Heavy- and light-chain replacements in an antibody Fv against a ubiquitin-like domain from Thermoplasmata

The target was a ubiquitin-like domain-containing protein from Thermoplasmata, and the sequence used may be only one domain of it. The binder was an antibody Fv, a heavy-chain variable domain (HC) paired with a light-chain variable domain (LC). Both the structures and the effects on binding described here were computed from models, and none has been tested by experiment. Residues are numbered sequentially along each chain as shown, not by an antibody numbering scheme.

Target sequence: MVRFTLKNITRDFSIRMDMPGDESIMEIRDTVEDYWGETDIVLVKDYYLLDFEKTVGEELADGDLVEIIPDPSMLRTSLYQVSER

Starting design: VH: DVQLQESGPSLVKPSQTLSLTCSVTGDSVSSGSWSWIRKFPGNRLEYMGYVRSDGRASYNPSLKSRISITRDTSKNQYYLDLNSVTTEDTATYYCANGSLEYWGQGTLVTVSA VL: DIVLTQSPATLSVTPGNSVSLSCRASQSIIFVLHWYQQKSHESPRLLIKFTSILNSGIPSRFSGSGSGTDFTLSINSVETEDFGMYFCQQSYKFPRTFGGGTKLEIK

The two are predicted to dock like this:
Amino acid sequence: MVRFTLKNITRDFSIRMDMPGDESIMEIRDTVEDYWGETDIVLVKDYYLLDFEKTVGEELADGDLVEIIPDPSMLRTSLYQVSER
Amino acid sequence: DVQLQESGPSLVKPSQTLSLTCSVTGDSVSSGSWSWIRKFPGNRLEYMGYVRSDGRASYNPSLKSRISITRDTSKNQYYLDLNSVTTEDTATYYCANGSLEYWGQGTLVTVSA
Amino acid sequence: DIVLTQSPATLSVTPGNSVSLSCRASQSIIFVLHWYQQKSHESPRLLIKFTSILNSGIPSRFSGSGSGTDFTLSINSVETEDFGMYFCQQSYKFPRTFGGGTKLEIK
Repeated sequence: MVRFTLKNITRDFSIRMDMPGDESIMEIRDTVEDYWGETDIVLVKDYYLLDFEKTVGEELADGDLVEIIPDPSMLRTSLYQVSER
Repeated sequence: DVQLQESGPSLVKPSQTLSLTCSVTGDSVSSGSWSWIRKFPGNRLEYMGYVRSDGRASYNPSLKSRISITRDTSKNQYYLDLNSVTTEDTATYYCANGSLEYWGQGTLVTVSA
Repeated sequence: DIVLTQSPATLSVTPGNSVSLSCRASQSIIFVLHWYQQKSHESPRLLIKFTSILNSGIPSRFSGSGSGTDFTLSINSVETEDFGMYFCQQSYKFPRTFGGGTKLEIK
């Protein structure tokens, strides 16, 4: 299990997350949609974009802060290719 | 409020190891990531690297494995060691959090014979 | 490494006028660019994150725009406390890199 804070900058609100390390980063995005109805977002740690194709254990560690940033519409088409650069 | 403060020697001789401490208050060094940055004469900023919440570190390749960033969670401090310094390592050294939102005051380190 | 090129190197302005500072990246950084102010004898202060998001406590006369490789910091009605150095910083690819800076000085 990886324990981290998920901060929604737009709502000035944070929640504590506790996720299996083999869980997909995409599941964090799905959680944001379920709880806040926000869909056009990116997730960042230390202002680096998280790779939705990687796992929680690969990208995050205990005590990390993950922030939700609004995704500009033209960014969505290239986001899943960032990690291949 | 997160506050960071650098401490260490202001003068280091060539070939020695530059060692600096960052003392953190208002947050835990075991939470999040913690960075070192330096500013050379002439206003060029260089990101040196960081230590993660799990204790692993990542370094700018430009430092060619001369760099080590470690932490002591019981003291709420993290450290920079830069080996085999030359006069080209003369700079103001800053500690900062992982996102570079919060910075220390900076400490000038001069490398001179 | 991603190179950030700032222009102009120096910008002289009379207080009350507006200015724009340029930052260009050597490759696309989509919108992952941040702006800092540094006054003499101070540490850098984060102004704008992710191209256009104003950091907490920063006056609304500061704004940011751009995407891809071309980014702009705008200061509407410059005040005397705004003079100093301005740096852009990208966190799209490790290692983070900074621009060479623009000095904003009184005309």

In the starting model the two chains divided the target's surface between them. The heavy chain sat over an acidic loop, target Asp62 to Asp64. There HC Ser53, in the second CDR, hydrogen-bonded to the backbone of target Asp62 and to target Asp64, and HC Gly32, in the first CDR, paired backbone to backbone with target Gly63. HC Ser33 hydrogen-bonded to target Asp46. The light chain covered a more hydrophobic area around target Tyr47 and Tyr48. LC Phe50, in the second CDR, packed against target Val44, Tyr47 and Ile69, and LC Phe31, in the first CDR, packed against target Val42 and Pro72. LC Arg96, in the third CDR, hydrogen-bonded to the backbone of target Asp46 and to target Tyr48, against which it also packed. Each mutant below was compared with the best design at that point, called the parent.

The first mutant carried HC Ser53→Arg and LC Tyr92→Phe, and was predicted to bind far worse than the parent, which was kept. In the parent, HC Ser53 made its two hydrogen bonds in the acidic loop, while LC Tyr92, in the third CDR, packed on target Leu49. The model of the mutant gave no dependable placement for either new side chain. Arginine's charge should have suited the aspartates, so its much greater size at a position filled by a small serine is the likelier difficulty, although the change at LC Tyr92 may have contributed.

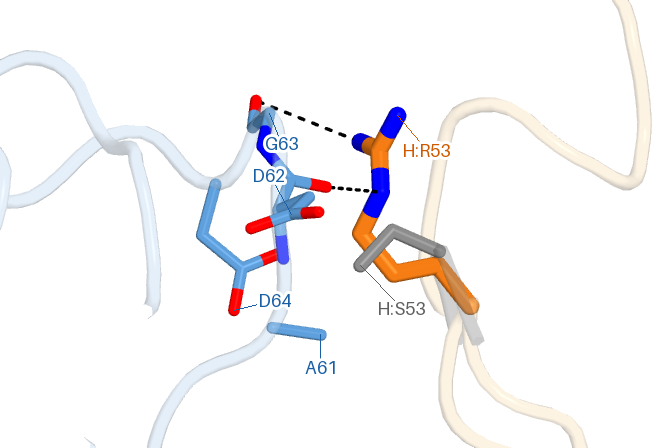
HC Ser53→Arg beside target Ala61, Asp62, Gly63 and Asp64, with the old side chain in gray, the new one in orange and the target's residues in blue. Here and below, any dashes link polar atoms that lie close in one sampled model; the text follows the consensus of the predictions, so the two can differ.

HC Ser31→Pro was combined with LC His34→Ser, and the pair was predicted to be strongly harmful, so the parent stayed in place. HC Ser31, in the first CDR, had only grazed target Gly63, whereas LC His34, in the first light-chain CDR, had packed on target Tyr47. The binding mode was not modelled reliably once both had changed. Serine is smaller than histidine and would probably cover less of the tyrosine, but the two effects cannot be separated.

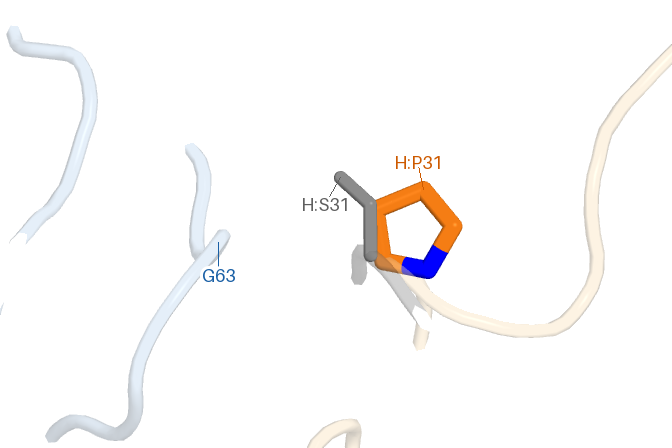
HC Ser31→Pro beside target Gly63.

Another double mutant joined LC Ser28→Thr to LC Arg96→Tyr. It scored far below the parent in predicted binding and was set aside. LC Ser28, in the first CDR, had made no lasting contact with the target, while LC Arg96 had bonded to the backbone of target Asp46 and both bonded to and packed on target Tyr48. No trustworthy pose emerged for the mutant. Tyrosine can pack on another aromatic ring, but it lacks arginine's long, charged side chain, which may be what this site needed.

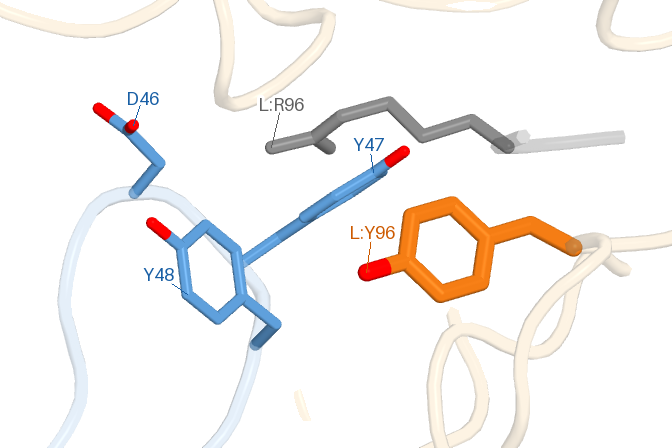
LC Arg96→Tyr beside target Asp46, Tyr47 and Tyr48.

With LC Phe50→Leu as the sole replacement, binding was predicted to be impaired, and the parent was retained. The phenylalanine had packed against target Val44, Tyr47 and Ile69, a patch made of two aliphatic side chains and an aromatic one. Leucine is also hydrophobic, yet its modelled position was uncertain. Its smaller, non-aromatic side chain probably filled this patch less well.

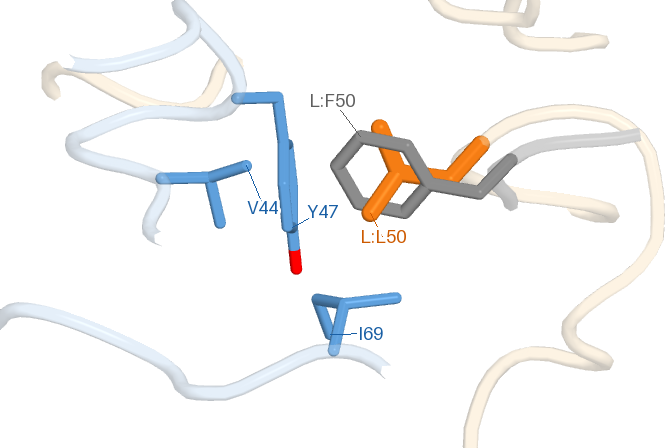
LC Phe50→Leu beside target Val44, Tyr47 and Ile69.

LC Phe31→Tyr, also made alone, was predicted to improve binding, and this mutant became the parent. The phenylalanine had packed on target Val42 and Pro72. The binder shifted in the new model, and the tyrosine packed on target Leu49, Pro72 and Ser73. HC Ser53 gained packing on target Gly63, while LC Tyr92 and LC Phe94 lost theirs on target Leu49 and Tyr48. The added hydroxyl may have suited the more polar edge near target Ser73, though the shift makes any single cause uncertain.

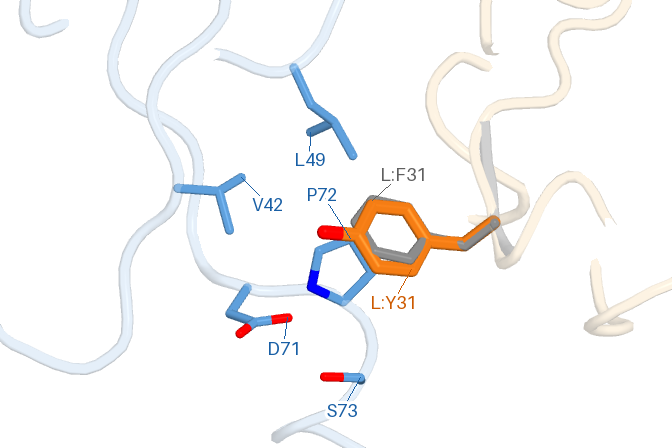
LC Phe31→Tyr, with the old binder laid onto the new pose, beside target Val42, Leu49, Asp71, Pro72 and Ser73.

The pair HC Ser31→Leu and LC Lys93→Glu was expected to enhance affinity, and the double mutant became the parent. HC Ser31 had only brushed target Gly63, and the leucine in its place packed firmly on that glycine. LC residue 93, in the third CDR, touched target Tyr48 only lightly both before and after its charge was reversed. The larger hydrophobic side chain at HC position 31 offers a plausible reason for the gain, but the replacements were not tried separately, so neither can be given the credit.

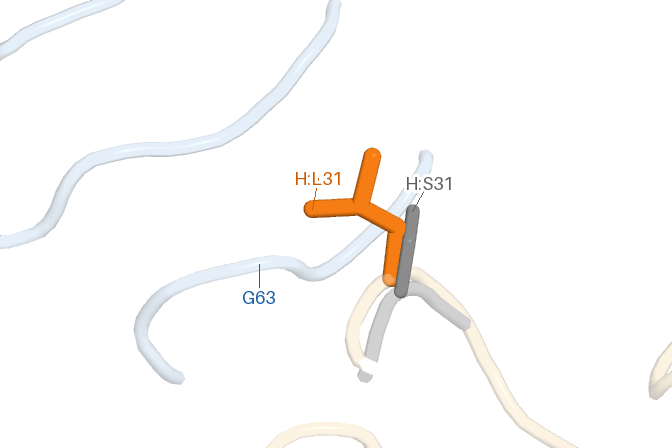
HC Ser31→Leu beside target Gly63.

HC Ser33→Asp and LC Arg96→Ser together were predicted to diminish binding severely, and the parent was kept. HC Ser33 had hydrogen-bonded to target Asp46. The aspartate formed a salt bridge with target Lys45 but also lay close to target Asp46, which carries the same negative charge. LC Ser96 only skimmed target Tyr47, and the arginine's contacts with target Asp46 and Tyr48 were gone. Several new contacts appeared elsewhere, including a salt bridge from LC Lys49 to target Glu67, but the heavy chain lost its backbone pairing with target Gly63 and its bond to the backbone of target Asp62. Repulsion between the aspartates may have contributed, as may the missing arginine.

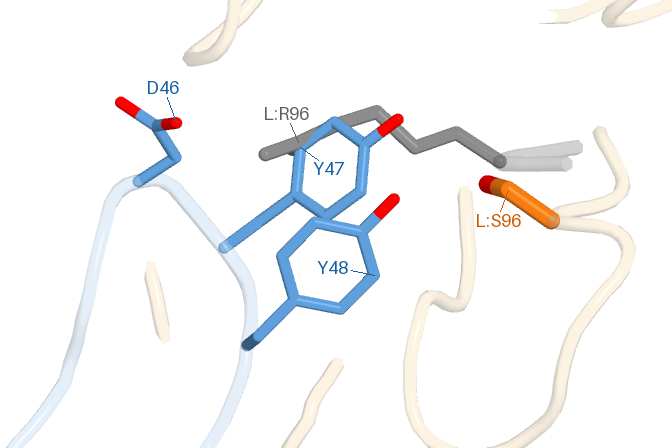
LC Arg96→Ser beside target Asp46, Tyr47 and Tyr48.

LC Tyr31→Phe restored the original side chain at this position within the improved parent. It was predicted to impair binding, and the tyrosine was retained. The tyrosine had packed on target Leu49 and Pro72, whereas the phenylalanine turned to target Val42 and Asp71. LC Tyr92 and LC Phe94 recovered their packing on target Leu49 and Tyr48, but the heavy chain lost its backbone bond to target Gly63. Since the two side chains differ only by a hydroxyl, that group appears to favor the better pose, although no hydrogen bond from it was seen.

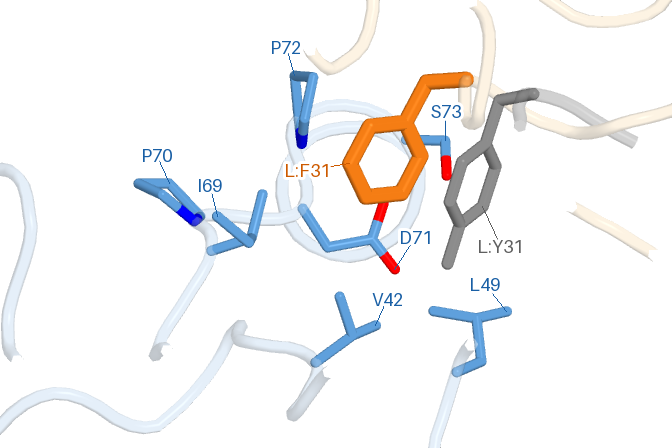
LC Tyr31→Phe beside target Val42, Leu49, Ile69, Pro70, Asp71, Pro72 and Ser73.

HC Ser33→Met, tested by itself, was expected to reduce affinity greatly, and the parent was unchanged. The serine's hydrogen bond to target Asp46 gave way to packing by the methionine on the same residue. A nonpolar side chain cannot replace a hydrogen bond to a charged aspartate, which probably accounts for at least part of the loss.

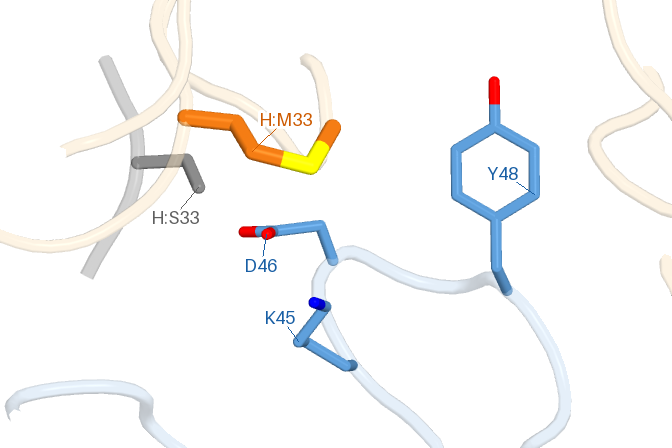
HC Ser33→Met beside target Lys45, Asp46 and Tyr48.

The single replacement HC Gly98→Leu was predicted to be very harmful, and the parent remained. The glycine, in the third heavy-chain CDR, had come only just within reach of target Asp46, and the leucine was given no reliable placement. A bulky side chain probably had little room where there had been none before.

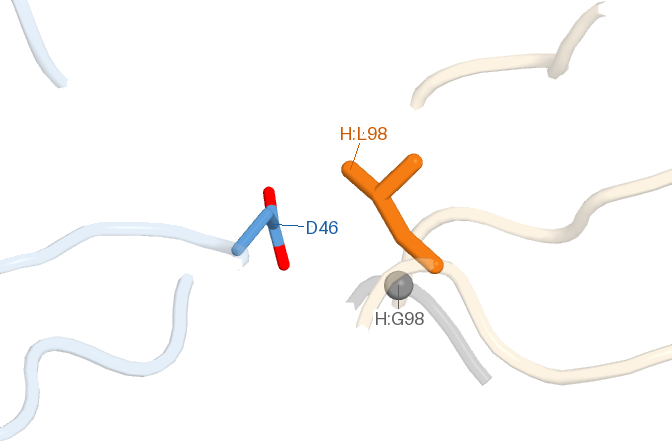
HC Gly98→Leu beside target Asp46.

LC Ser52→Ile was predicted to boost binding, and the mutant was carried forward as the parent. The serine, in the second light-chain CDR, had made no steady contact with the target. The isoleucine packed on target Pro72, Leu75 and Arg76, and its neighbor LC Phe50 added packing on target Pro72. The gain probably came from a hydrophobic side chain covering a helical surface that the serine had left largely open.

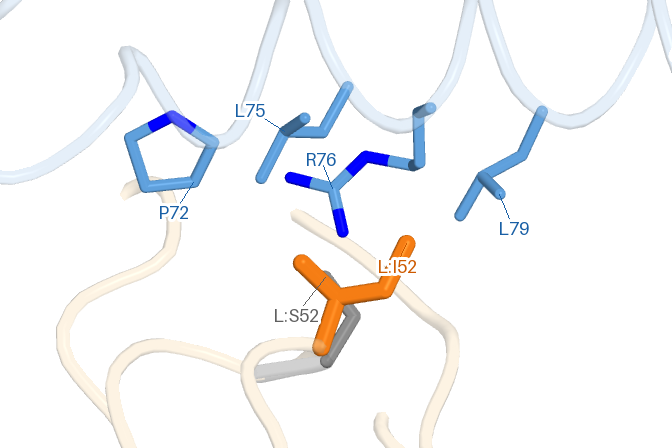
LC Ser52→Ile beside target Pro72, Leu75, Arg76 and Leu79.

HC Ser33→Gly and LC Arg96→His were introduced together, and the mutant scored far below the parent in predicted binding, so it was dropped. In this parent, HC Ser33 hydrogen-bonded to target Asp46, and LC Arg96 bonded to that residue's backbone and packed on target Tyr48. Neither replacement was modelled in a settled position. Glycine has no side chain with which to keep the serine's bond, but the histidine may have done equal or greater damage.

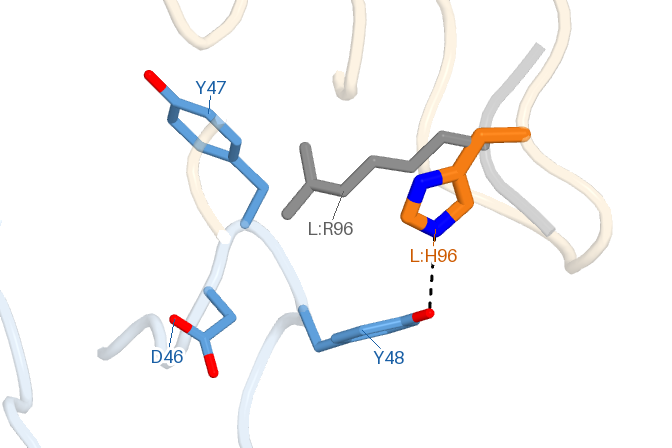
LC Arg96→His beside target Asp46, Tyr47 and Tyr48.

LC Thr51→Asp was predicted to be severely harmful, and the parent was kept. The threonine, in the second CDR, had lightly touched target Arg76. The aspartate made no steady contact, even though its charge is opposite to that of the arginine. Nearby, LC Phe50 lost its packing on target Pro72 and LC Tyr31 lost its packing on target Ser73. These modest changes do not fully explain so large a predicted drop.

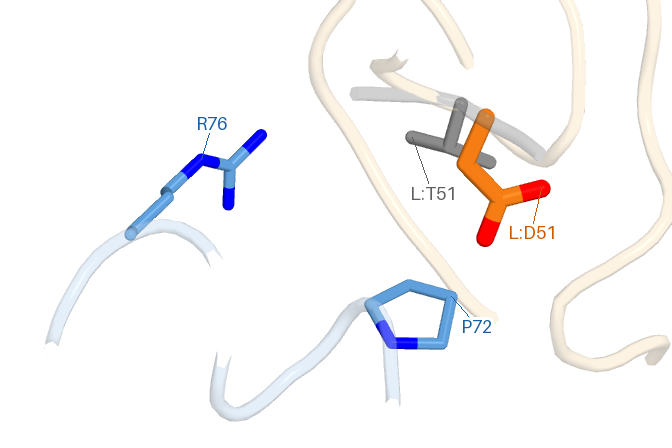
LC Thr51→Asp beside target Pro72 and Arg76.

LC Phe50→Asn was predicted to diminish binding sharply, leaving the parent in place. The phenylalanine now packed on target Val44, Tyr47, Ile69 and Pro72, and the asparagine could not be placed with confidence. A small polar side chain is a poor match for such a hydrophobic patch, which probably explains the loss.

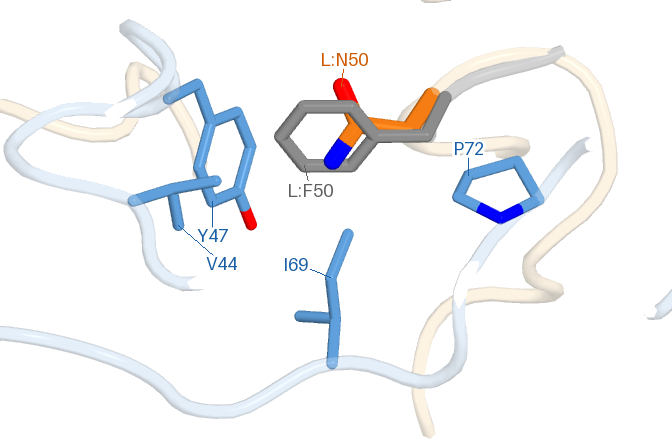
LC Phe50→Asn, laid onto the earlier design's pose, beside target Val44, Tyr47, Ile69 and Pro72.

LC Ser91→His was expected to reduce affinity by a wide margin, and the serine was retained. This residue of the third CDR had bonded to the backbone of target Tyr47 and packed on target Tyr47 and Tyr48. The histidine bonded instead to the backbone of target Asp46 and packed on all three residues. HC Glu101 and LC His34 also gained hydrogen bonds, to target Tyr47 and to its backbone respectively, while LC Arg96 lost its packing on target Tyr48. The contacts alone would not have suggested so poor a result; the bulkier ring may have disturbed a close fit.

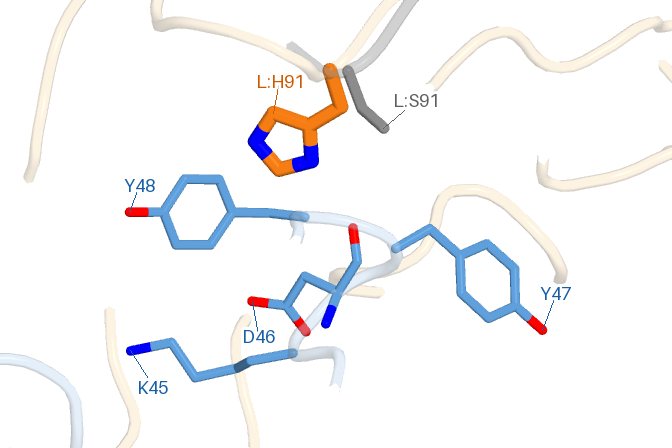
LC Ser91→His beside target Lys45, Asp46, Tyr47 and Tyr48.

HC Arg52→Phe and HC Ser53→Gln, neighbors in the second heavy-chain CDR, were together predicted to impair binding greatly, and the parent stood. HC Arg52 had made slight contact with target Ala61, and the phenylalanine packed on target Ala61 and Asp64. HC Gln53 kept the bond to the backbone of target Asp62 and the packing on target Gly63, but not the serine's bond to target Asp64. The backbone pairing between HC Gly32 and target Gly63 also disappeared. The lost hydrogen bonds probably mattered, though the two replacements cannot be judged apart.

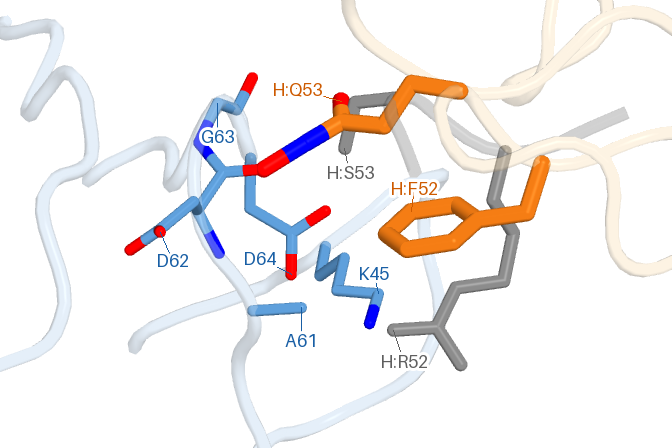
HC Ser53→Gln and HC Arg52→Phe beside target Lys45, Ala61, Asp62, Gly63 and Asp64.

The best design was therefore the parent that had gained LC Ser52→Ile. It also carried LC Phe31→Tyr, HC Ser31→Leu and LC Lys93→Glu, and it was predicted to bind far better than the starting design, through an interface modelled with confidence.

Best design: VH: DVQLQESGPSLVKPSQTLSLTCSVTGDSVSLGSWSWIRKFPGNRLEYMGYVRSDGRASYNPSLKSRISITRDTSKNQYYLDLNSVTTEDTATYYCANGSLEYWGQGTLVTVSA VL: DIVLTQSPATLSVTPGNSVSLSCRASQSIIYVLHWYQQKSHESPRLLIKFTIILNSGIPSRFSGSGSGTDFTLSINSVETEDFGMYFCQQSYEFPRTFGGGTKLEIK

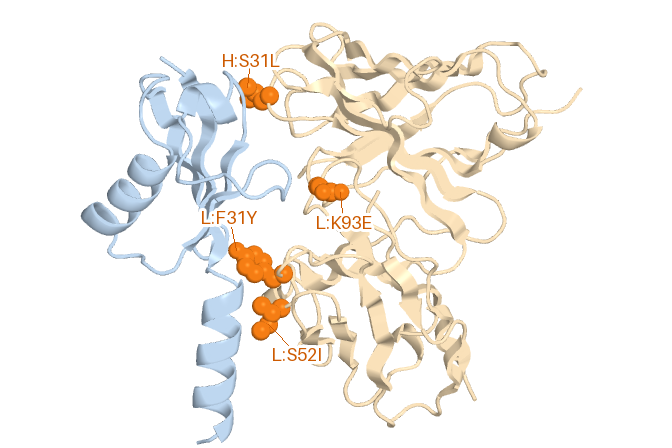
The whole final complex, with the target in pale blue, the binder in pale orange and the side chains that differ from the start shown as orange spheres.

Taken together, the predictions favored a binder with two different faces. Toward the hydrophobic patch and the neighboring helix, they favored large nonpolar or aromatic side chains from the light chain: phenylalanine at LC position 50, where leucine was worse and asparagine much worse; tyrosine at LC position 31, which was better than phenylalanine in both directions of exchange; and isoleucine at LC position 52. Toward the acidic loop and target Asp46, they favored small, hydrogen-bonding side chains from the heavy chain. Serine was the best residue tried at HC position 33, where methionine alone was clearly unfavorable, and at HC position 53, although both larger replacements there were made alongside other changes. Arginine was likewise favored at LC position 96 over tyrosine, serine and histidine, but each of those was also tested with a partner. Leucine at HC position 31 looked promising, with its share of the gain unresolved. The predictions advised against bulk at HC Gly98 and LC Ser91, and against a negative charge at LC Thr51, for reasons the contacts only partly reveal. HC Glu101 still lay near target Glu67, a pairing of like charges that no replacement addressed directly.